The starting design is a 118-residue nanobody that sits against strands and neighboring helices of the ribonuclease P protein component from Negativicutes.

Target sequence: MVKRFALPKCSRLCQNKSFQAVYRAGKSYANKYLVLYVLPNRTAKRQIGFAAGKRLGCAVVRNRLKRLLRESYRLHQSNLINGVDLVLVARQPLTNAGLAQVNRAFLELCAKAKIMVEKS

Starting nanobody: QVQLQESGGGLVQPGGSLRLSCAASGFTFRDYEMSWVRQAPGEGREWVSSINRHEGFTYYADSVKGRFTIARDNVKNTLYLLMDSLKSDDTAVYYCARLDFAMDPDSWGQGTQVTVSS

In silico complex, binder last:
């Protein structure tokens, strides 16, 4: 009997220590809405963490922002290279934004960071 | 120990200019996004401007956009705010802040007073 295994937490950074390592050692890319941190990880995998700081609002607001970030990543993750750990952080203007704005902002930063897969 | 020390505040007339400085020590300055935050009398703290640790990325509140310029010198470990076309509404104590990875301030300076009056 072979158990099919989904590996959802292998694609996410689960602890503040992991976020801090990417923040401190990674390169950062930013626009009005987001900050993206990128750290090469010397593996064939990719992991991402999502953050929304306390000044952005109460837990309900911050959880909504994290859900928007996560959904944007899910929609575009097949277009990204592996071998990197990522942290995606919401900025204040995102509190009034929808998914379309998050998508544009995220893809802009991925292009700046040169983590989009090349199509030939 | 993280230390942030602002300077350069003072009294100016409307339309005037000031340059604020923030000397940073006790941490690797170039690794952090830095911010200016101000507090007018009787008000809460208001974000003014931030500069990403990656050079060339600066951000401004709408109330100061086009009039204020944030800059950093990673050799001198100093954050700057050049304020032009000052208005009475710009009167406040200006604080230098270091931002953590979630873009929350985790260290503050003592502040420097800017007063704009005719």
């Amino acid at each position: 009997m072979v158990k099919r295994f989904a590996l959802p937490k292998c694609s996410r950074l689960c602890q503040n220590k992991s976020f801090q390592a990417v923040y401190r050692a990674g390169k950062s890319y930013a626009n009005k809405y987001l900050v993206l941190y990128v750290l090469p990880n010397r593996t064939a995998k990719r992991q991402i963490g999502f953050a929304a700081g306390k000044r952005l609002g109460c837990a309900v607001v911050r959880n909504r922002l994290k859900r928007l970030l996560r959904e944007s990543y899910r929609l575009h993750q097949s277009n990204l290279i592996n071998g990197v750990d990522l942290v995606l952080v919401a900025r204040q203007p995102l509190t009034n934004a929808g998914l379309a704005q998050v998508n544009r902002a995220f893809l802009e930063l991925c292009a700046k960071a040169k983590i989009m897969v090349e199509k030939s | 120990q993280v230390q942030l020390q602002e300077s350069g505040g003072g009294l100016v007339q409307p339309g005037g200019s000031l340059r604020l400085s923030c000397a940073a020590s006790g941490f690797t300055f170039r690794d952090y996004e830095m911010s200016w935050v101000r507090q007018a009398p009787g008000e809460g703290r208001e974000w003014v401007s931030s500069i990403n640790r990656h050079e060339g990325f600066t951000y401004y509140a709408d109330s100061v956009k086009g009039r204020f310029t944030i800059a950093r010198d990673n050799v001198k470990n100093t954050l700057y705010l050049l304020m032009d076309s000052l208005k009475s509404d710009d009167t406040a104590v200006y604080y230098c802040a270091r931002l953590d990875f979630a873009m929350d301030p985790d260290s503050w300076g003592q502040g420097t007073q800017v007063t704009v009056s005719s």

Residues are numbered sequentially along each chain, not by an antibody scheme. All structures here are modeled, so every effect on binding is a prediction rather than a measurement.

In the binder's CDR1 loop, Glu33 forms a salt bridge with target Arg91. CDR2 lies along the target from Gly26 to Asn31. CDR3 sets Phe101 against target Phe19, Tyr23 and Ala51, and Asp104 against the backbone of target Lys54 and Arg55. Each variant is made from the current lead, initially this design, and compared with it.

## D31N and E33K

Binder Asp31 only grazes target Tyr23, while Glu33 pairs with target Arg91. What follows from D31N together with E33K?

The pair is predicted to be harmful, and the starting design stays. The variant cannot be placed reliably, so its contacts are unknown. Lysine facing target Arg91 would plausibly turn attraction into repulsion, although the two replacements are not tested separately.

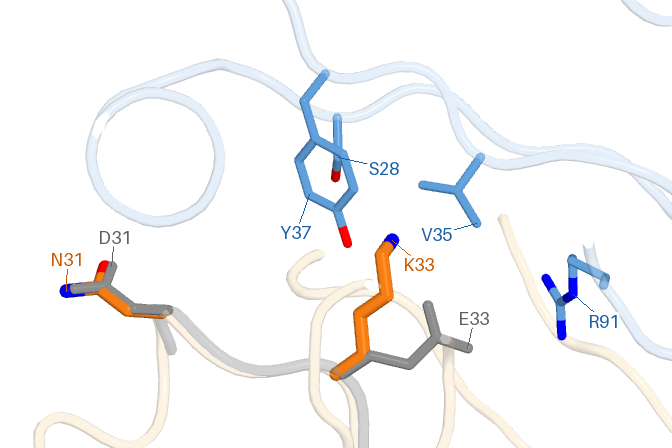
E33K and D31N laid onto the earlier pose near target Ser28, Val35, Tyr37 and Arg91, with old side chains gray, new ones orange and target residues blue. These views use one predicted model apiece and draw its polar contacts as dashes; the discussion ignores those that don't recur across predictions.

## D100P

Binder Asp100 hydrogen-bonds to target Tyr23 through its backbone. How does D100P fare?

The predicted effect is negative, and the variant is dropped. No dependable binding geometry emerges. Proline lacks an amide hydrogen and restricts the backbone, either of which could disturb this part of CDR3.

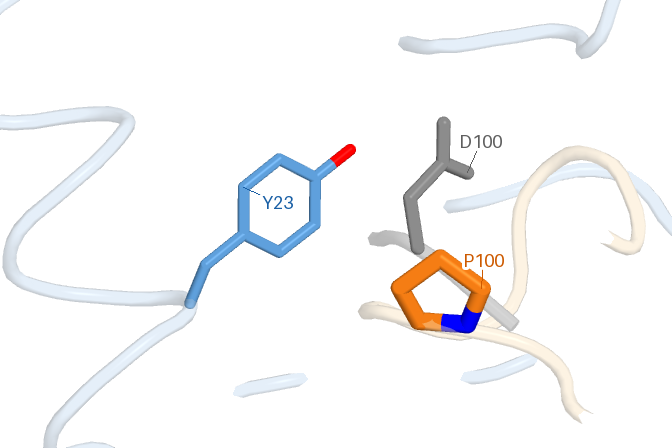
D100P beside target Tyr23.

## E55D and Y59F

Binder Glu55 has no lasting contact with the target. Binder Tyr59 rests against target Ala30, Asn31 and Arg91 and hydrogen-bonds to the Ala30 backbone. What do E55D and Y59F do?

They are predicted to be helpful, and this variant becomes the current lead. Phe59 keeps the same neighbors without the hydrogen bond, Asp55 still has no regular partner, and binder Phe57 now meets target Asn31. The hydroxyl appears dispensable, but neither replacement can take sole credit.

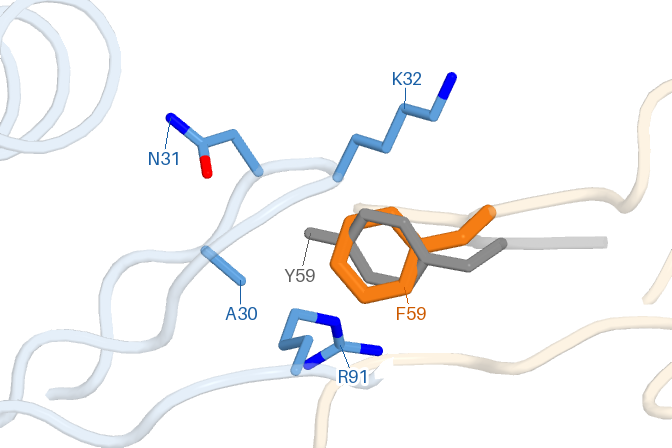
Y59F with target Ala30, Asn31, Lys32 and Arg91.

## H54Y and F59M

Binder His54 touches target Lys27 and Ser28 and hydrogen-bonds to the latter, while Phe59 lies against target Ala30, Asn31 and Arg91. What happens with H54Y and F59M?

The predicted effect is positive, and both are carried forward. Tyr54 gives up the bonds to target Ser28 but spans Lys27 through Tyr29. Met59 contacts target Lys32 instead, and binder Arg53 gains contact with target Ser28. Broader coverage of this strand may explain the joint gain.

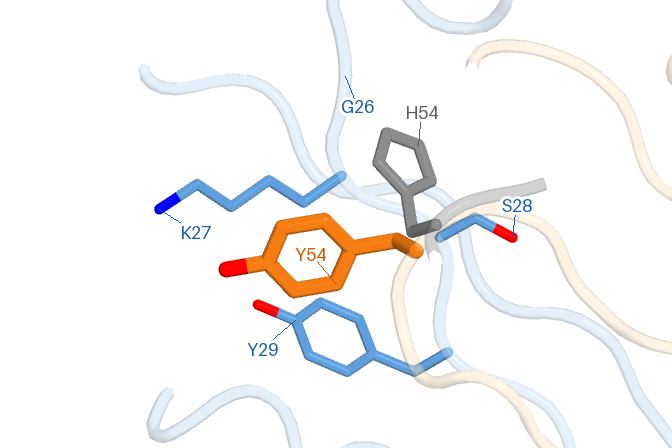
H54Y along target Gly26, Lys27, Ser28 and Tyr29.

## D31I

In the current lead, binder Asp31 makes no consistent contact with the target. Does D31I matter?

It is predicted to be helpful and joins the current lead. Ile31 settles against target Arg24. An arginine has a nonpolar stem beneath its charged tip, and a compact hydrophobic side chain probably suits that surface.

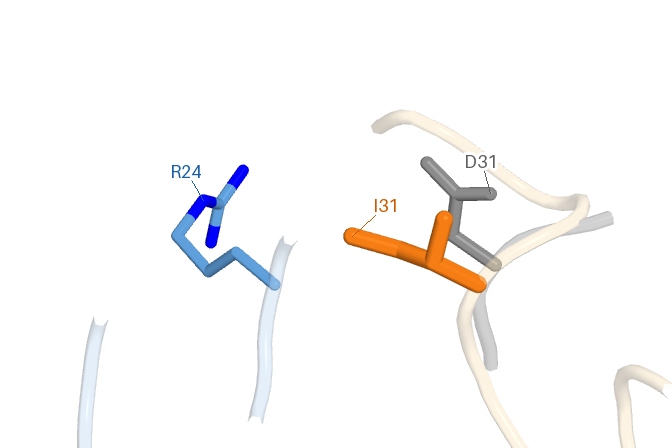
D31I next to target Arg24.

## Y54D and F101Y

Binder Tyr54 covers target Lys27 through Tyr29 and hydrogen-bonds to Lys27. Binder Phe101 now touches target Tyr23 and Arg24, with its backbone bonded to target Tyr37. What comes of Y54D and F101Y?

The combination is predicted to be harmless, with no clear gain, so the current lead stays. Asp54 loses target Tyr29 but bonds to the Ser28 backbone, which binder Asn52 releases. Tyr101 meets target Phe19, Tyr23 and Ala51 and keeps the backbone bond. Each replacement may be tolerated, or their effects may cancel.

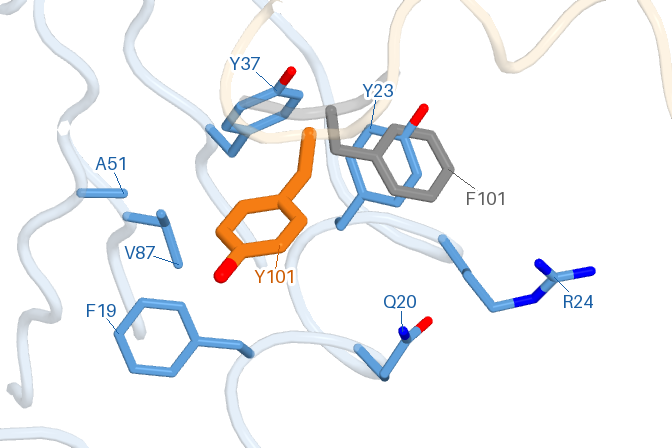
F101Y among target residues including Phe19, Tyr23, Arg24, Tyr37 and Ala51.

## I31Y

Binder Ile31 leans on target Arg24. How does the aromatic replacement I31Y compare?

It is predicted to be very harmful, and isoleucine stays. Tyr31 only brushes target Tyr23 and Arg24, and binder Phe101 also loses its contact with Arg24. The long, flat ring probably cannot nestle where the short branched chain does.

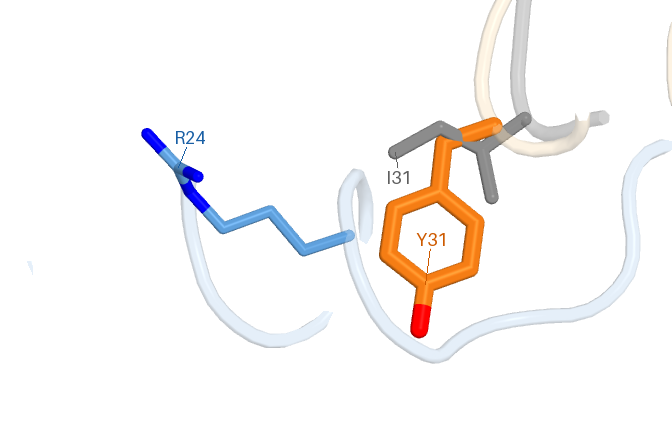
I31Y next to target Arg24.

## F101W and M103Q

Binder Phe101 contacts target Tyr23 and Arg24, and Met103 rests on target Val35. What is the effect of F101W with M103Q?

The predicted effect is strongly negative, and neither is kept. Trp101 reaches target Phe19, Tyr23, Ala51, Val87 and Val89, while Gln103 retains target Val35 and adds hydrogen bonds to Arg55 and Arg91. However, binder Ile31 loses target Arg24, and binder Asp104 no longer lies against target Arg55. The bulkier ring may displace its neighbors, or glutamine may suit valine poorly, but the contacts alone do not explain so large a loss.

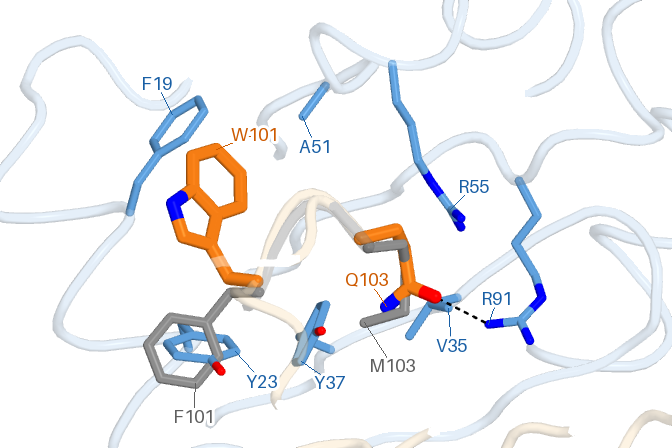
F101W and M103Q with target Phe19, Tyr23, Val35, Tyr37, Ala51, Arg55 and Arg91.

## Y54W and D55L

Binder Tyr54 lies along target Lys27 through Tyr29. In the current lead, binder Asp55 is engaged too: it bonds to the backbone of target Ser28 and Ala30, touches Tyr29 and forms a salt bridge with Lys112. How do Y54W and D55L fare?

Together they are predicted to be very harmful and are set aside. Trp54 touches only target Lys27 and Ser28, Leu55 finds no stable partner, and binder Asn52 and Met59 lose contacts. Leucine cannot reproduce the polar interactions of aspartate, a likely cause, though tryptophan may contribute.

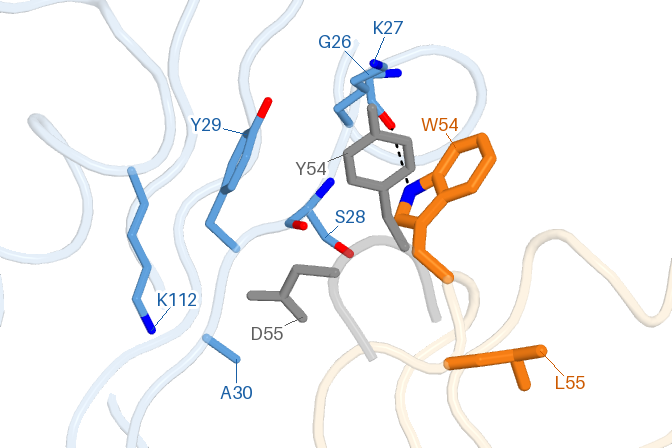
Y54W and D55L with target Gly26 through Ala30 and Lys112.

## F57A

Binder Phe57 covers target Ala30 and Asn31. What happens when F57A removes the ring?

The predicted effect is negative, so phenylalanine remains. Ala57 makes only glancing contact with target Ala30 and Lys112. Binder Asn52 loses its bond to the target Ser28 backbone, and Met59 leaves target Lys32. The ring probably both covers the surface and steadies CDR2.

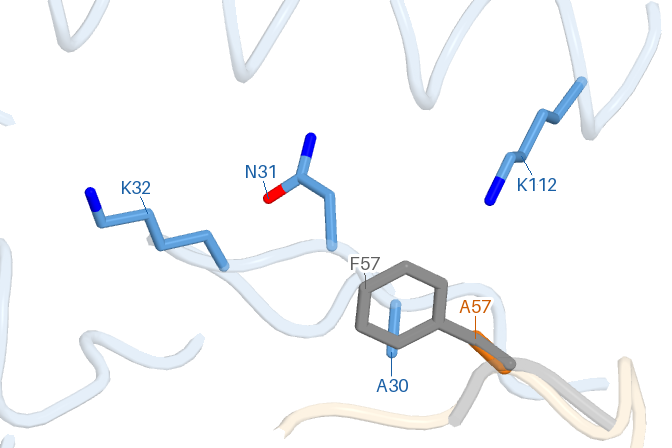
F57A near target Ala30, Asn31, Lys32 and Lys112.

## N52M

Binder Asn52 hydrogen-bonds to both the backbone and side chain of target Ser28 and touches Ala30. What does N52M do?

This replacement is predicted to be very harmful and is discarded. Met52 contacts target Val35 and Tyr37, the nanobody repositions, and binder Tyr54 comes away from target Lys27 through Tyr29. The short polar amide seems to align CDR2 with the strand in a way methionine cannot.

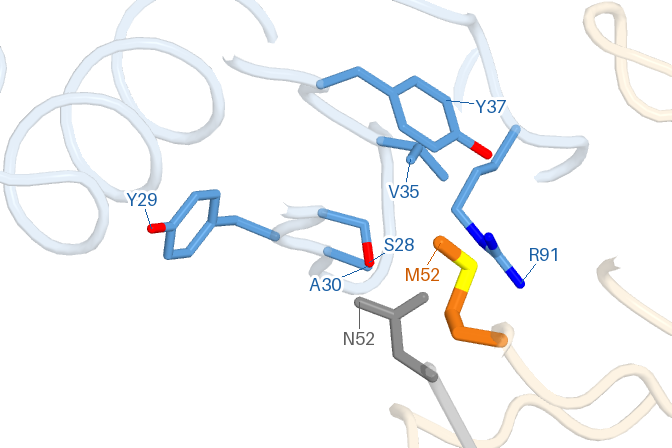
N52M with target Ser28, Tyr29, Ala30, Val35, Tyr37 and Arg91.

## F57T and F101I

Binder Phe57 sits on target Ala30 and Asn31, and Phe101 on target Tyr23 and Arg24. What follows from F57T and F101I?

The predicted effect is strongly negative, leaving the current lead unchanged. Thr57 has no persistent contact, while Ile101 meets target Phe19, Tyr23 and Tyr37. The binder moves, and its Glu33 loses the salt bridge to target Arg91. Losing the ring at 57 probably contributes, as with F57A, but the share due to F101I is unknown.

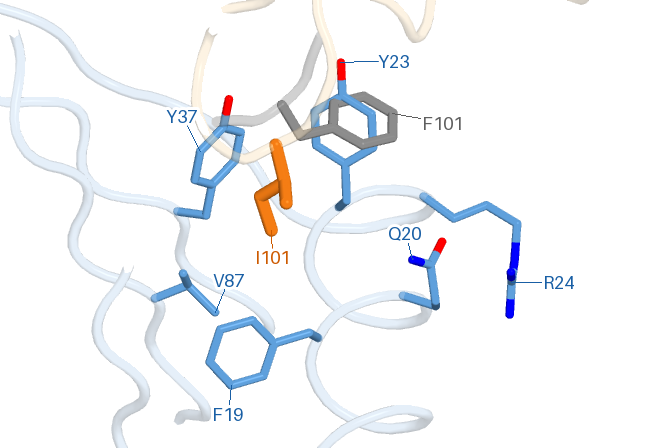
F101I among target Phe19, Gln20, Tyr23, Arg24, Tyr37 and Val87.

## R53L

Binder Arg53 hydrogen-bonds to the backbone of target Tyr23 and Gly26 and lies against Ser28 and Tyr37. How does R53L compare?

It is predicted to be harmful, and arginine stays. Leu53 keeps no regular contact with the target, and binder Asn52 and Met59 each lose an interaction. Leucine presumably lacks the reach, as well as the hydrogen-bond donors, to engage those backbone carbonyls.

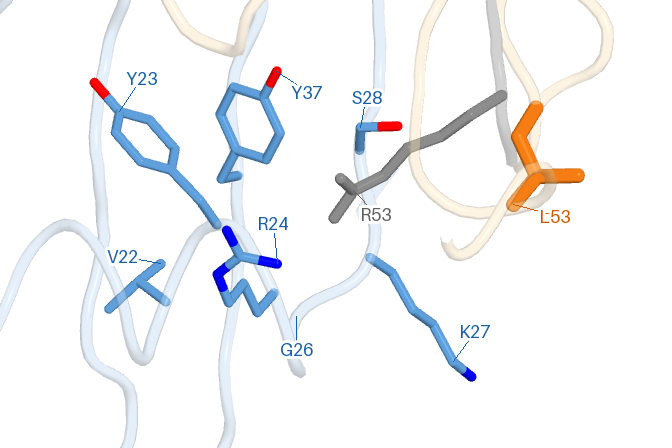
R53L with target residues including Tyr23, Gly26, Ser28 and Tyr37.

## I31E and Y54T

Binder Ile31 touches the positively charged target Arg24, and Tyr54 spans target Lys27 through Tyr29. What do I31E and Y54T bring?

Their predicted effect is negative, and neither is retained. Glu31 forms a salt bridge with target Arg24, and Thr54 bonds to the target Ser28 backbone but misses Tyr29. Meanwhile binder Glu33 loses target Arg91, and binder Phe101 loses target Arg24. The new charge pair apparently does not repay the combined losses.

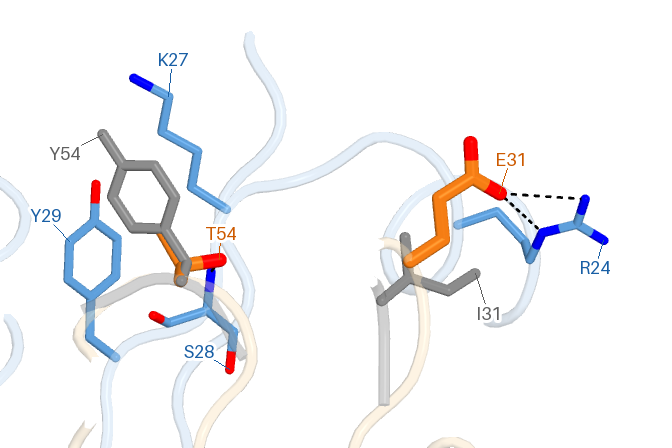
Y54T and I31E with target Arg24, Lys27, Ser28 and Tyr29.

## Y32R

Binder Tyr32 only skims target Arg24. What is the effect of Y32R?

It is predicted to be very harmful, so tyrosine stays. Arg32 hydrogen-bonds to target Tyr23, but neighboring binder Glu33 trades its salt bridge with target Arg91 for a bond to Ser28, and binder Phe101 leaves target Arg24. Tyr32 may help organize the loops, and extra positive charge may be unwelcome on this basic surface.

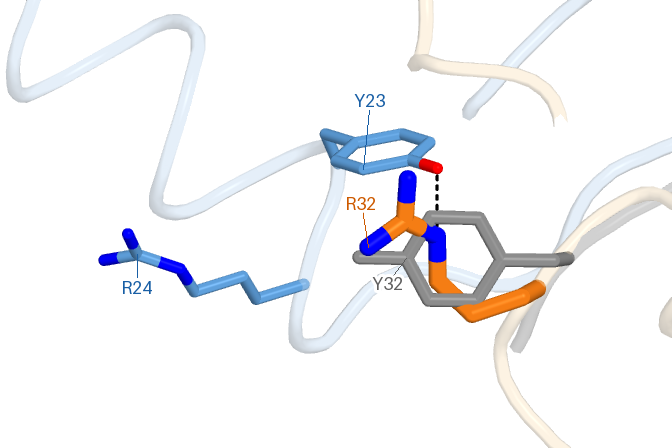
Y32R beside target Tyr23 and Arg24.

## F57S and M103Y

Binder Phe57 lies over target Ala30 and Asn31, and Met103 over target Val35. How do F57S and M103Y fare?

The predicted effect is strongly negative, and the variant is dropped. Ser57 disengages, while Tyr103 reaches target Ser28, Ala30, Val35 and Arg91. The nanobody sits differently and loses the salt bridge from its Glu33. Tyrosine may intrude where CDR2 normally lies, compounding the loss of the Phe57 ring.

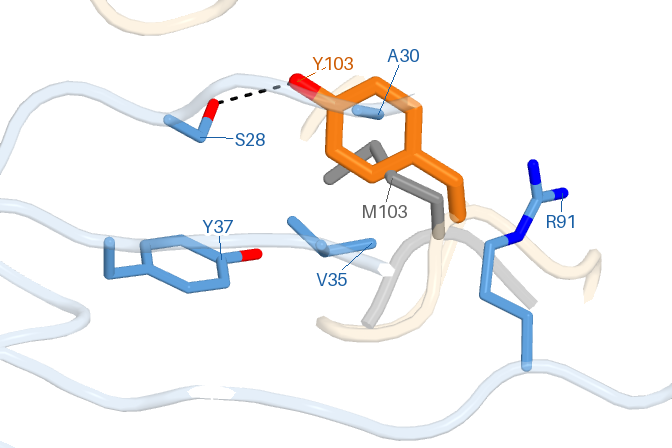
M103Y, with the old binder laid onto the new pose, near target Ser28, Ala30, Val35, Tyr37 and Arg91.

## D55W and D104Y

Binder Asp55 engages target Ser28 through Ala30 and Lys112. Binder Asp104 lies against target Gly53 through Arg55, bonding to the backbone of Lys54 and Arg55. What happens with D55W and D104Y?

The pair is predicted to be very harmful and is not kept. The modeled placement is too uncertain to reveal contacts. Exchanging two small acids for bulky rings plausibly sacrifices hydrogen bonds and charge complementarity, though their separate costs are unknown.

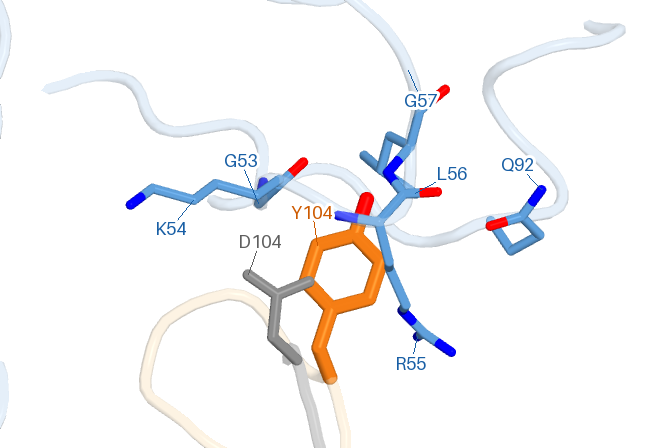
D104Y laid onto the earlier pose, near target Gly53 through Gly57 and Gln92.

## What the target favors

The best design overall carries D31I, H54Y, E55D and Y59M, the last reached by way of phenylalanine. Its predicted improvement over the start is large, and its interface is modeled with confidence.

Final nanobody: QVQLQESGGGLVQPGGSLRLSCAASGFTFRIYEMSWVRQAPGEGREWVSSINRYDGFTMYADSVKGRFTIARDNVKNTLYLLMDSLKSDDTAVYYCARLDFAMDPDSWGQGTQVTVSS

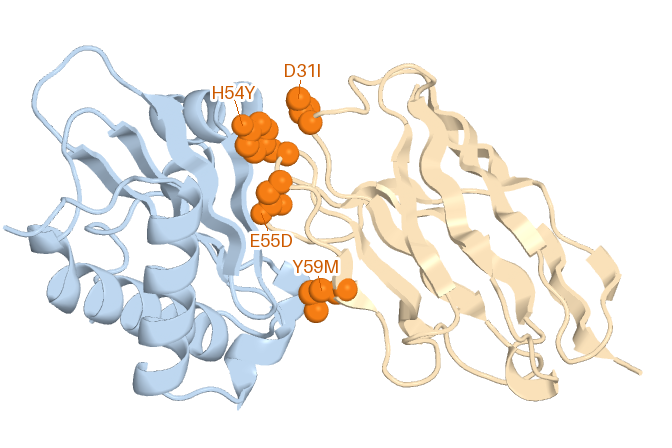
The whole final complex, with the target pale blue, the binder pale orange and side chains that differ from the start as orange spheres.

The predictions favor a CDR2 fitted closely to the target strand from Lys27 to Asn31. Single replacements support a short polar asparagine at binder position 52, a long hydrogen-bonding arginine at 53 and an aromatic ring at 57. Paired replacements give less direct support to Tyr54, Met59 and an Asp55 facing target Lys112.

In CDR1, they favor compact, hydrophobic Ile31 against target Arg24, with Tyr32 retained and acidic Glu33 paired with target Arg91. In CDR3, they favor phenylalanine or possibly tyrosine at 101 beside target Tyr23, flexible Met103 on target Val35, and Asp104 against the target backbone, although those three positions are varied only in pairs.

The predictions argue against adding positive charge in CDR1, placing proline at 100, putting bulky rings at 31 or 103, and exchanging engaged polar residues for hydrophobic ones. New contacts tend not to help when the established ones come apart around them.